The target was the tRNA(Arg) A34 adenosine deaminase TadA from Pseudomonadota.

Target sequence: MTDLELLRQAVELARDNRARGFHPYGAVLARDGQVVATGVNEMVQTCDPSTHAEMQAIRAGTRAQGSASLAGHTMYASGMPCPMCLAALLNAGTARVVYAFDNQDAEPYGESSEGTYRRLGITLQPPPLPMDKLDTGITPAQMYGDAPWPHDRAGG

Starting minibinder: SDLEEVREIFEELLEVAEEAGNENLADMIRFSLESIDFYPSLEEVIRALRARLNIANSFAKNGTLDEEEVERLMRRFEEFERRYRHNHQ

Structure prediction before any mutation:
Amino acid sequence: MTDLELLRQAVELARDNRARGFHPYGAVLARDGQVVATGVNEMVQTCDPSTHAEMQAIRAGTRAQGSASLAGHTMYASGMPCPMCLAALLNAGTARVVYAFDNQDAEPYGESSEGTYRRLGITLQPPPLPMDKLDTGITPAQMYGDAPWPHDRAGG
Amino acid sequence: SDLEEVREIFEELLEVAEEAGNENLADMIRFSLESIDFYPSLEEVIRALRARLNIANSFAKNGTLDEEEVERLMRRFEEFERRYRHNHQ
């Protein structure tokens, strides 16, 4: 699978989570273009502030491999990782990150981690590992707002 | 009903994931099934099942899920989608 195909899966997981009334975050962990693990935000269900989509994908992937190392893996995330998730990705030795929505995209909807980066005094210039934004064709309004989904019509 | 057919495919995919010991996929499918009434429309449920099948296909290609069972469920879902679209034109 391509980077864009894997990122679209992470975005669809996020959209699914939001459609069910949960936080709009999804992640896909992959190696050599193959899915190793997935995650969604589970903070509502678990009452655990660490259960971000990336964290859940890391936990599932490292457990499945019997190793804390994600060397050679790419994390595909619907939103740019927060500082907690970024630190976990660094600790795991993750090769790169690909994301669909940055903090500017998320800010109007209250879904930005920019405030947390600022409070911790962390900048991403340069990023601490390769990080790429790709456009999936889903707008921030479709992801975080009330804009219709491509298949949502009046009356279904 | 169309919802019951989609639910049945979700349930069969759950069985495939459980038999393979793929708890990450199994947990995701259980969550979808437990929350199925929270989806705003049947089209959202259909989209969710398609996303789970695409992920299942990736697991099958890396040998962590039964490829023949996933291909069978993919064909069954594609047949359902054709009937659904035909009936809603």

All structures and effects on binding were computed predictions, not measurements.

## Trial 1: A48M

The starting design served as the first template, the design against which edits were judged. Its A48, in helix 3, only grazed target D16. A48M was predicted to render the binder far less potent. No reliable pose emerged, so the cause was uncertain, though methionine may have needed more room than this site offered.

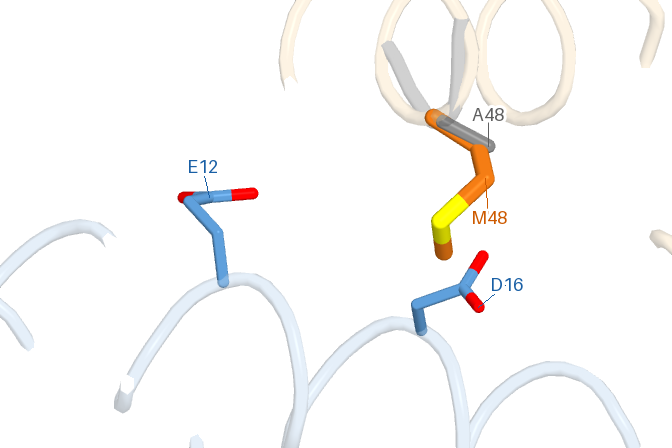
A48M is overlaid on the template's pose near target E12 and D16, with the old side chain gray, the new one orange and target residues blue. Only one of the repeated predictions is pictured each time, with dashes for its possible hydrogen bonds; the text follows the consensus of the predictions, so the two can differ.

## Trial 2: S35Q+R52K+S58F

Binder S35 lay at the fringe of target R20, R52 formed a salt bridge with target D16 while sitting near the like-charged R20, and S58 rested against target V35. The combination was a large predicted loss for binding. The variant could not be placed with confidence, and no single edit could be blamed.

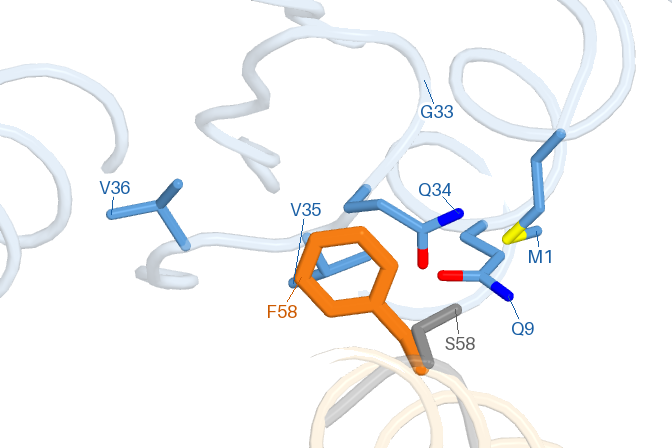
S58F is overlaid on the template's pose near target Q9, Q34, V35 and V36.

## Trial 3: F38R

Binder F38, in helix 2, made only marginal contact with target A19 and R20. With F38R, predicted binding improved, and the variant became the template. The arginine hydrogen-bonded to the backbone of target R20 and lay against R20 and F22. Removing a poorly engaged aromatic ring may have mattered as much as adding these contacts.

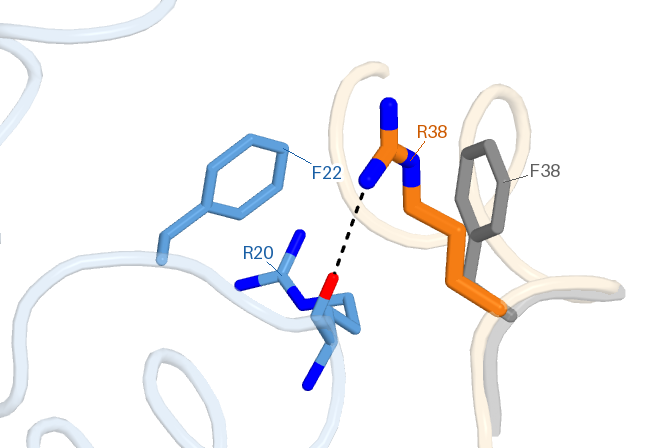
F38R is shown with target R20 and F22.

## Trial 4: F31Q

In the template, F31 of helix 2 only brushed target R20. Computationally, the binder carrying F31Q bound more favorably, and the edit was kept. The glutamine hydrogen-bonded to target E42, and binder S58 gained a hydrogen bond to target Q34. An amide, which can donate to a carboxylate, probably suited this polar patch better than a phenyl ring.

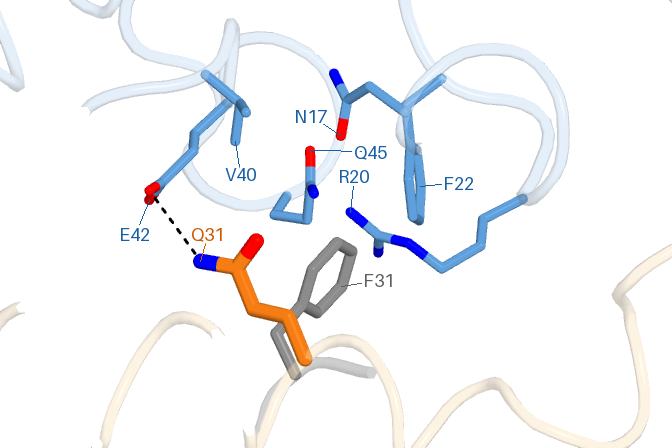
F31Q is shown with target R20, F22, V40, E42 and Q45.

## Trial 5: I55S

Binder I55, in helix 3, packed against target Q9, L13 and T38. I55S rendered the binder less potent in the prediction and was discarded. The serine made no lasting target contact, and binder R47 lost its salt bridge to target E12. Serine was probably too small and polar to cover the surface around L13.

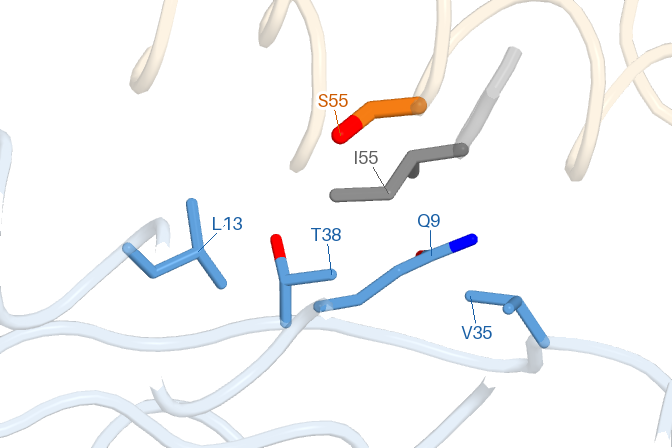
I55S is shown with target Q9, L13, V35 and T38.

## Trial 6: Q31N+A48S+F59I

Binder Q31 hydrogen-bonded to target E42, A48 grazed target D16, and F59 covered target V35 and V36. Together the edits were a large loss for modelled binding and were dropped. The shorter N31 scarcely reached E42, and I59 retained only V35, although S48 gained a hydrogen bond to D16. Reduced reach at binder positions 31 and 59 may have contributed, as may the change at 48.

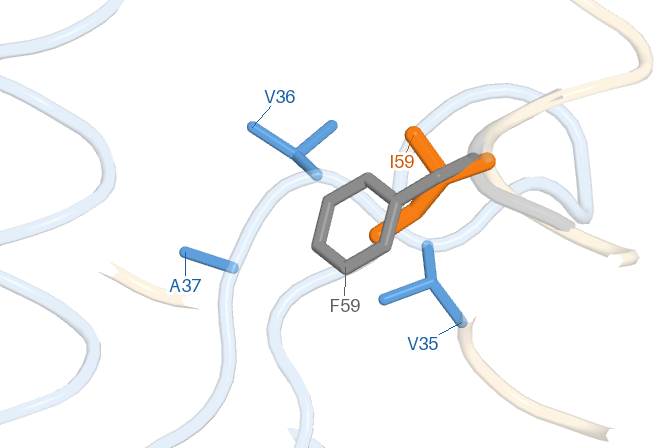
F59I is shown with target V35, V36 and A37.

## Trial 7: M28F+R38Q+Y39L

Binder M28 contacted target L13 and T38, while R38 now only skimmed target A19 and R20. Y39, in a binder loop, hydrogen-bonded to target D16 and R20 and packed against both and A19. With these edits, predicted binding became much worse, and the template was retained. F28 touched only L13, Q38 had no stable contact, and L39 lost D16 and the hydrogen bonds. Removal of the tyrosine hydroxyl was a plausible cause, but it was not isolated.

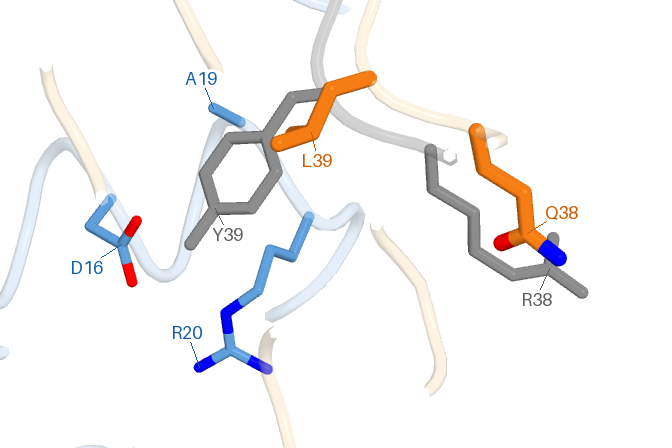
Y39L and R38Q are shown with target D16, A19 and R20.

## Trial 8: A51T

Binder A51, in helix 3, lay just within reach of target Q9 and E12. Computationally, the A51T variant compared favorably with the template and replaced it. The threonine packed against target E12 and L13, while binder S58 exchanged its hydrogen bonds to target Q34 and V35 for one to Q9. The slightly larger side chain probably filled space that alanine had left open.

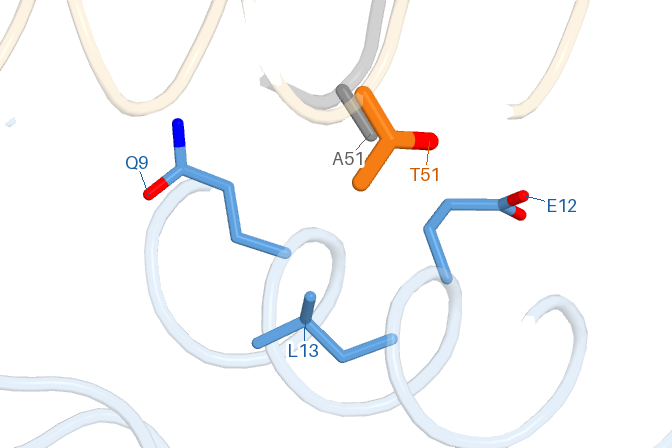
A51T is shown with target Q9, E12 and L13.

## Trial 9: N24L

Binder N24, in helix 2, hydrogen-bonded to the backbone and side chain of target T38 and contacted A37 and A60. N24L was predicted to make the binder far less potent and was rejected. Leucine preserved the packing but not the hydrogen bonds. Because the two side chains are similar in size, the polar amide appeared to be the important feature.

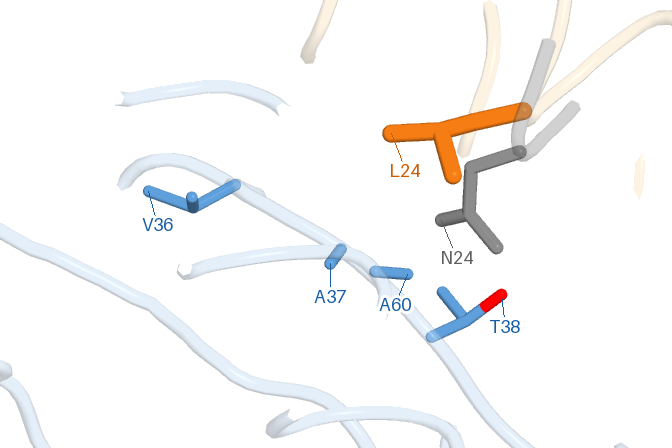
N24L is shown with target V36, A37, T38 and A60.

## Trial 10: M28L+S32M+R52A

Binder M28 lay against target L13, and S32 made slight contact with target R20. R52 still bridged to target D16 near the like-charged R20. The set was a predicted gain for binding and was carried forward. L28 retained L13, M32 packed against D16, and A52 had no persistent target contact. Binder N24 also lost its bond to the side chain of target T38 but kept the one to its backbone. Added packing and relief of repulsion may have outweighed the lost salt bridge, although no edit could be credited individually.

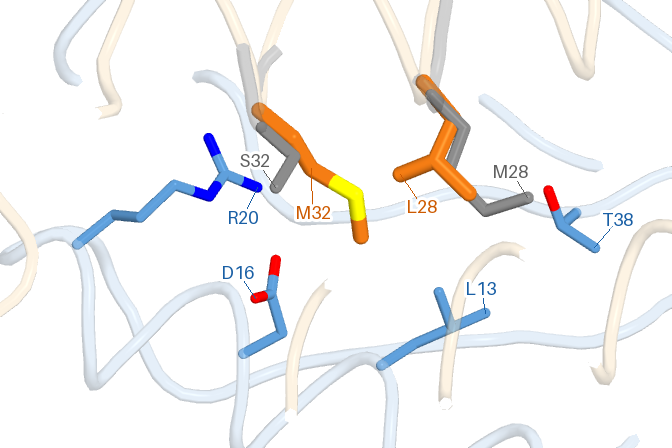
M28L and S32M are shown with target L13, D16, R20 and T38.

## Trial 11: R38V

In the new template, R38 leaned on target R20 and F22. With R38V, predicted binding stayed about where it was, and arginine was retained. Valine made only glancing contact with target A19 and R20, while binder R85 gained a salt bridge to target D152. The R38 contacts therefore seemed dispensable, or were offset by shifts elsewhere.

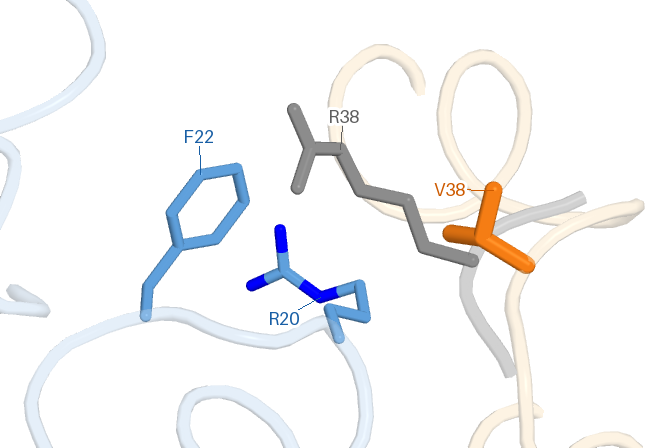
R38V is shown with target R20 and F22.

## Trial 12: E44R

Binder E44, in helix 3, formed a salt bridge with target R15. Computationally, the E44R variant bound far less favorably than the template and was set aside. The edit put a positive charge beside R15, which binder R47 already approached. Turning attraction into repulsion was the likely cause.

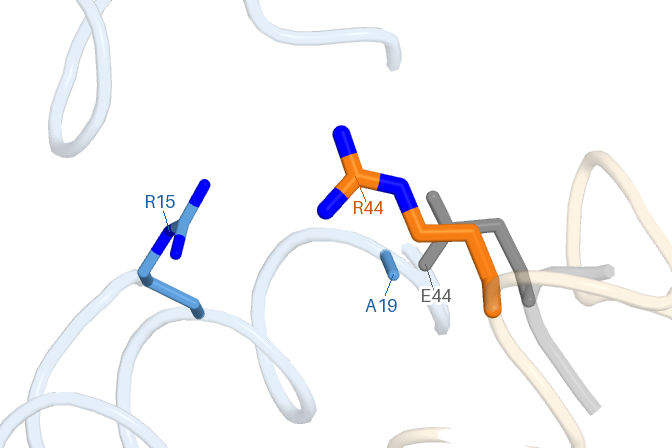
E44R is shown with target R15 and A19.

## Trial 13: Y39W+A48V+I55G

Binder Y39 engaged target D16, A19 and R20, A48 bordered target D16, and I55 covered target Q9, L13 and T38. The edits rendered the binder far less potent in the prediction and were not kept. No dependable pose was available to explain this. Glycine removes side-chain packing and tends to destabilize helices, and valine may have crowded position 48, but the effects could not be separated.

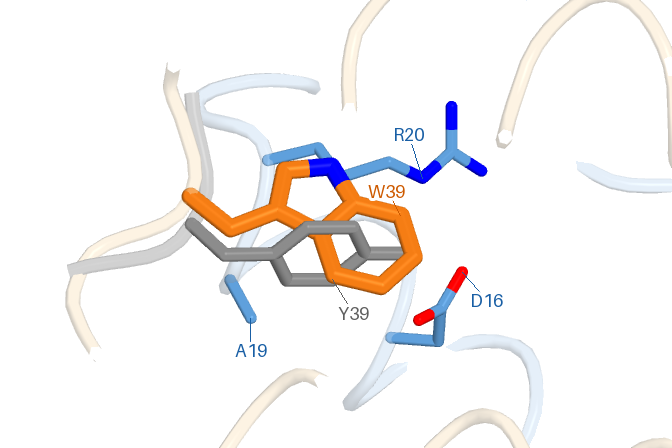
Y39W is overlaid on the template's pose near target D16, A19 and R20.

## Trial 14: F59M

Binder F59, in helix 3, lay across target strand residues V35, V36 and A37. F59M was roughly neutral for predicted binding, so phenylalanine stayed. Methionine retained V35 and A37, suggesting that a long hydrophobic side chain could serve here without an aromatic ring.

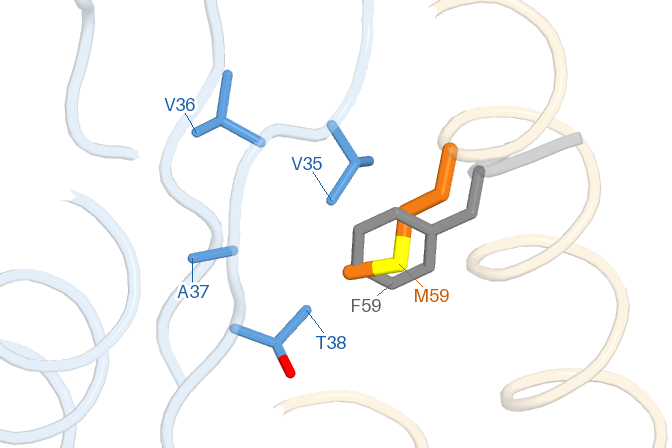
F59M is shown with target V35, V36, A37 and T38.

## Trial 15: Y39W

Binder Y39 packed against target D16, A19 and R20 and hydrogen-bonded to D16 and R20. With Y39W alone, predicted binding worsened, and the edit was discarded. Tryptophan kept the packing but lost the hydrogen bonds, and binder M32, S35 and R38 also lost contacts with the same patch. The tyrosine hydroxyl, both a donor and an acceptor, probably suited the oppositely charged pair. The decline was smaller than in trial 13, implying that A48V, I55G or both had added to that loss.

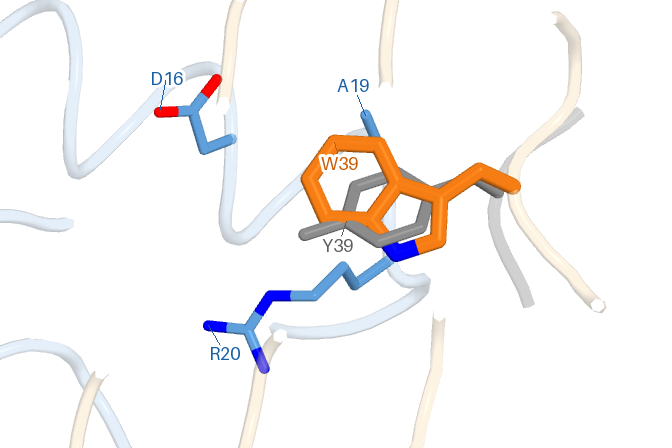
Y39W is shown with target D16, A19 and R20.

## Trial 16: Q31E

Binder Q31 lay against target E42 and hydrogen-bonded to it. Computationally, the Q31E variant bound less favorably, and the template stood. The glutamate lost E42 and only brushed target R20 and Q45, while the salt bridge from binder E44 to target R15 disappeared. Glutamate matches glutamine in shape but lacks its hydrogen-bond donor, and was probably repelled by E42.

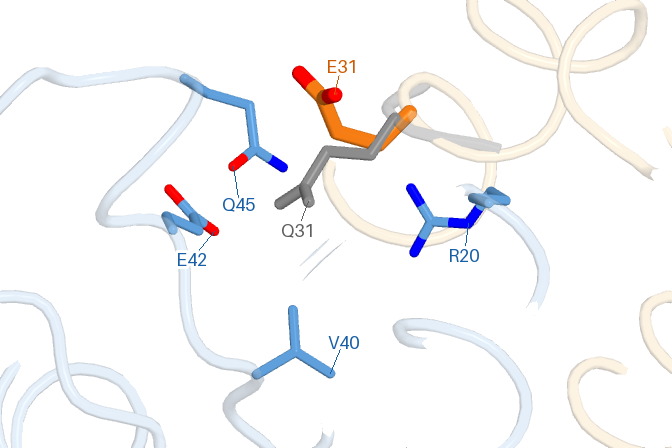
Q31E is shown with target R20, V40, E42 and Q45.

## What the predictions favored

The best design, from trial 10, carried M28L+F31Q+S32M+F38R+A51T+R52A. It had a confidently modelled interface and was predicted to bind far better than the starting design.

Final sequence: SDLEEVREIFEELLEVAEEAGNENLADLIRQMLESIDRYPSLEEVIRALRTALNIANSFAKNGTLDEEEVERLMRRFEEFERRYRHNHQ

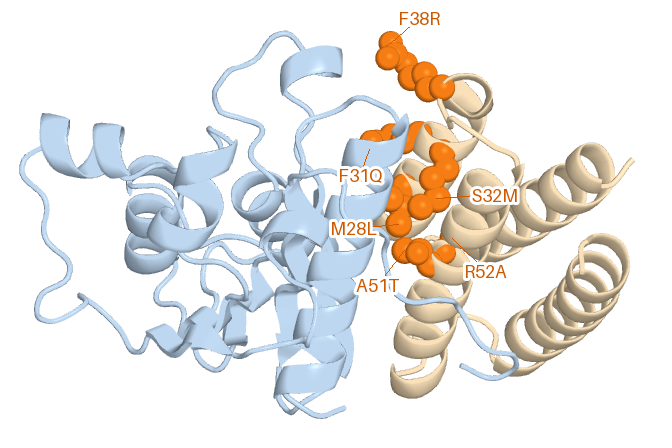
The final complex is shown with the target pale blue, the binder pale orange and the side chains that differ from the start as orange spheres.

The predictions favored hydrophobic cover for target L13 and the V35–A37 strand, supplied by binder L28, I55 and either phenylalanine or methionine at 59. Threonine was preferred to alanine at binder position 51, beside target E12. Around this packing, they favored specific polar partners from the binder: N24 for the backbone of target T38, Q31 for E42, Y39 for D16 and R20, and an acidic residue at 44 for R15. Binder position 38 accepted arginine or valine, and the R52 salt bridge could be given up when accompanied by M28L+S32M.

The predictions disfavored placing like charges opposite target R15 or E42 at binder positions 44 and 31, shrinking I55, and replacing the hydrogen-bonding side chains of N24 or Y39 with more hydrophobic ones. Every variant that enlarged binder A48 also fared much worse, although only methionine was tested alone.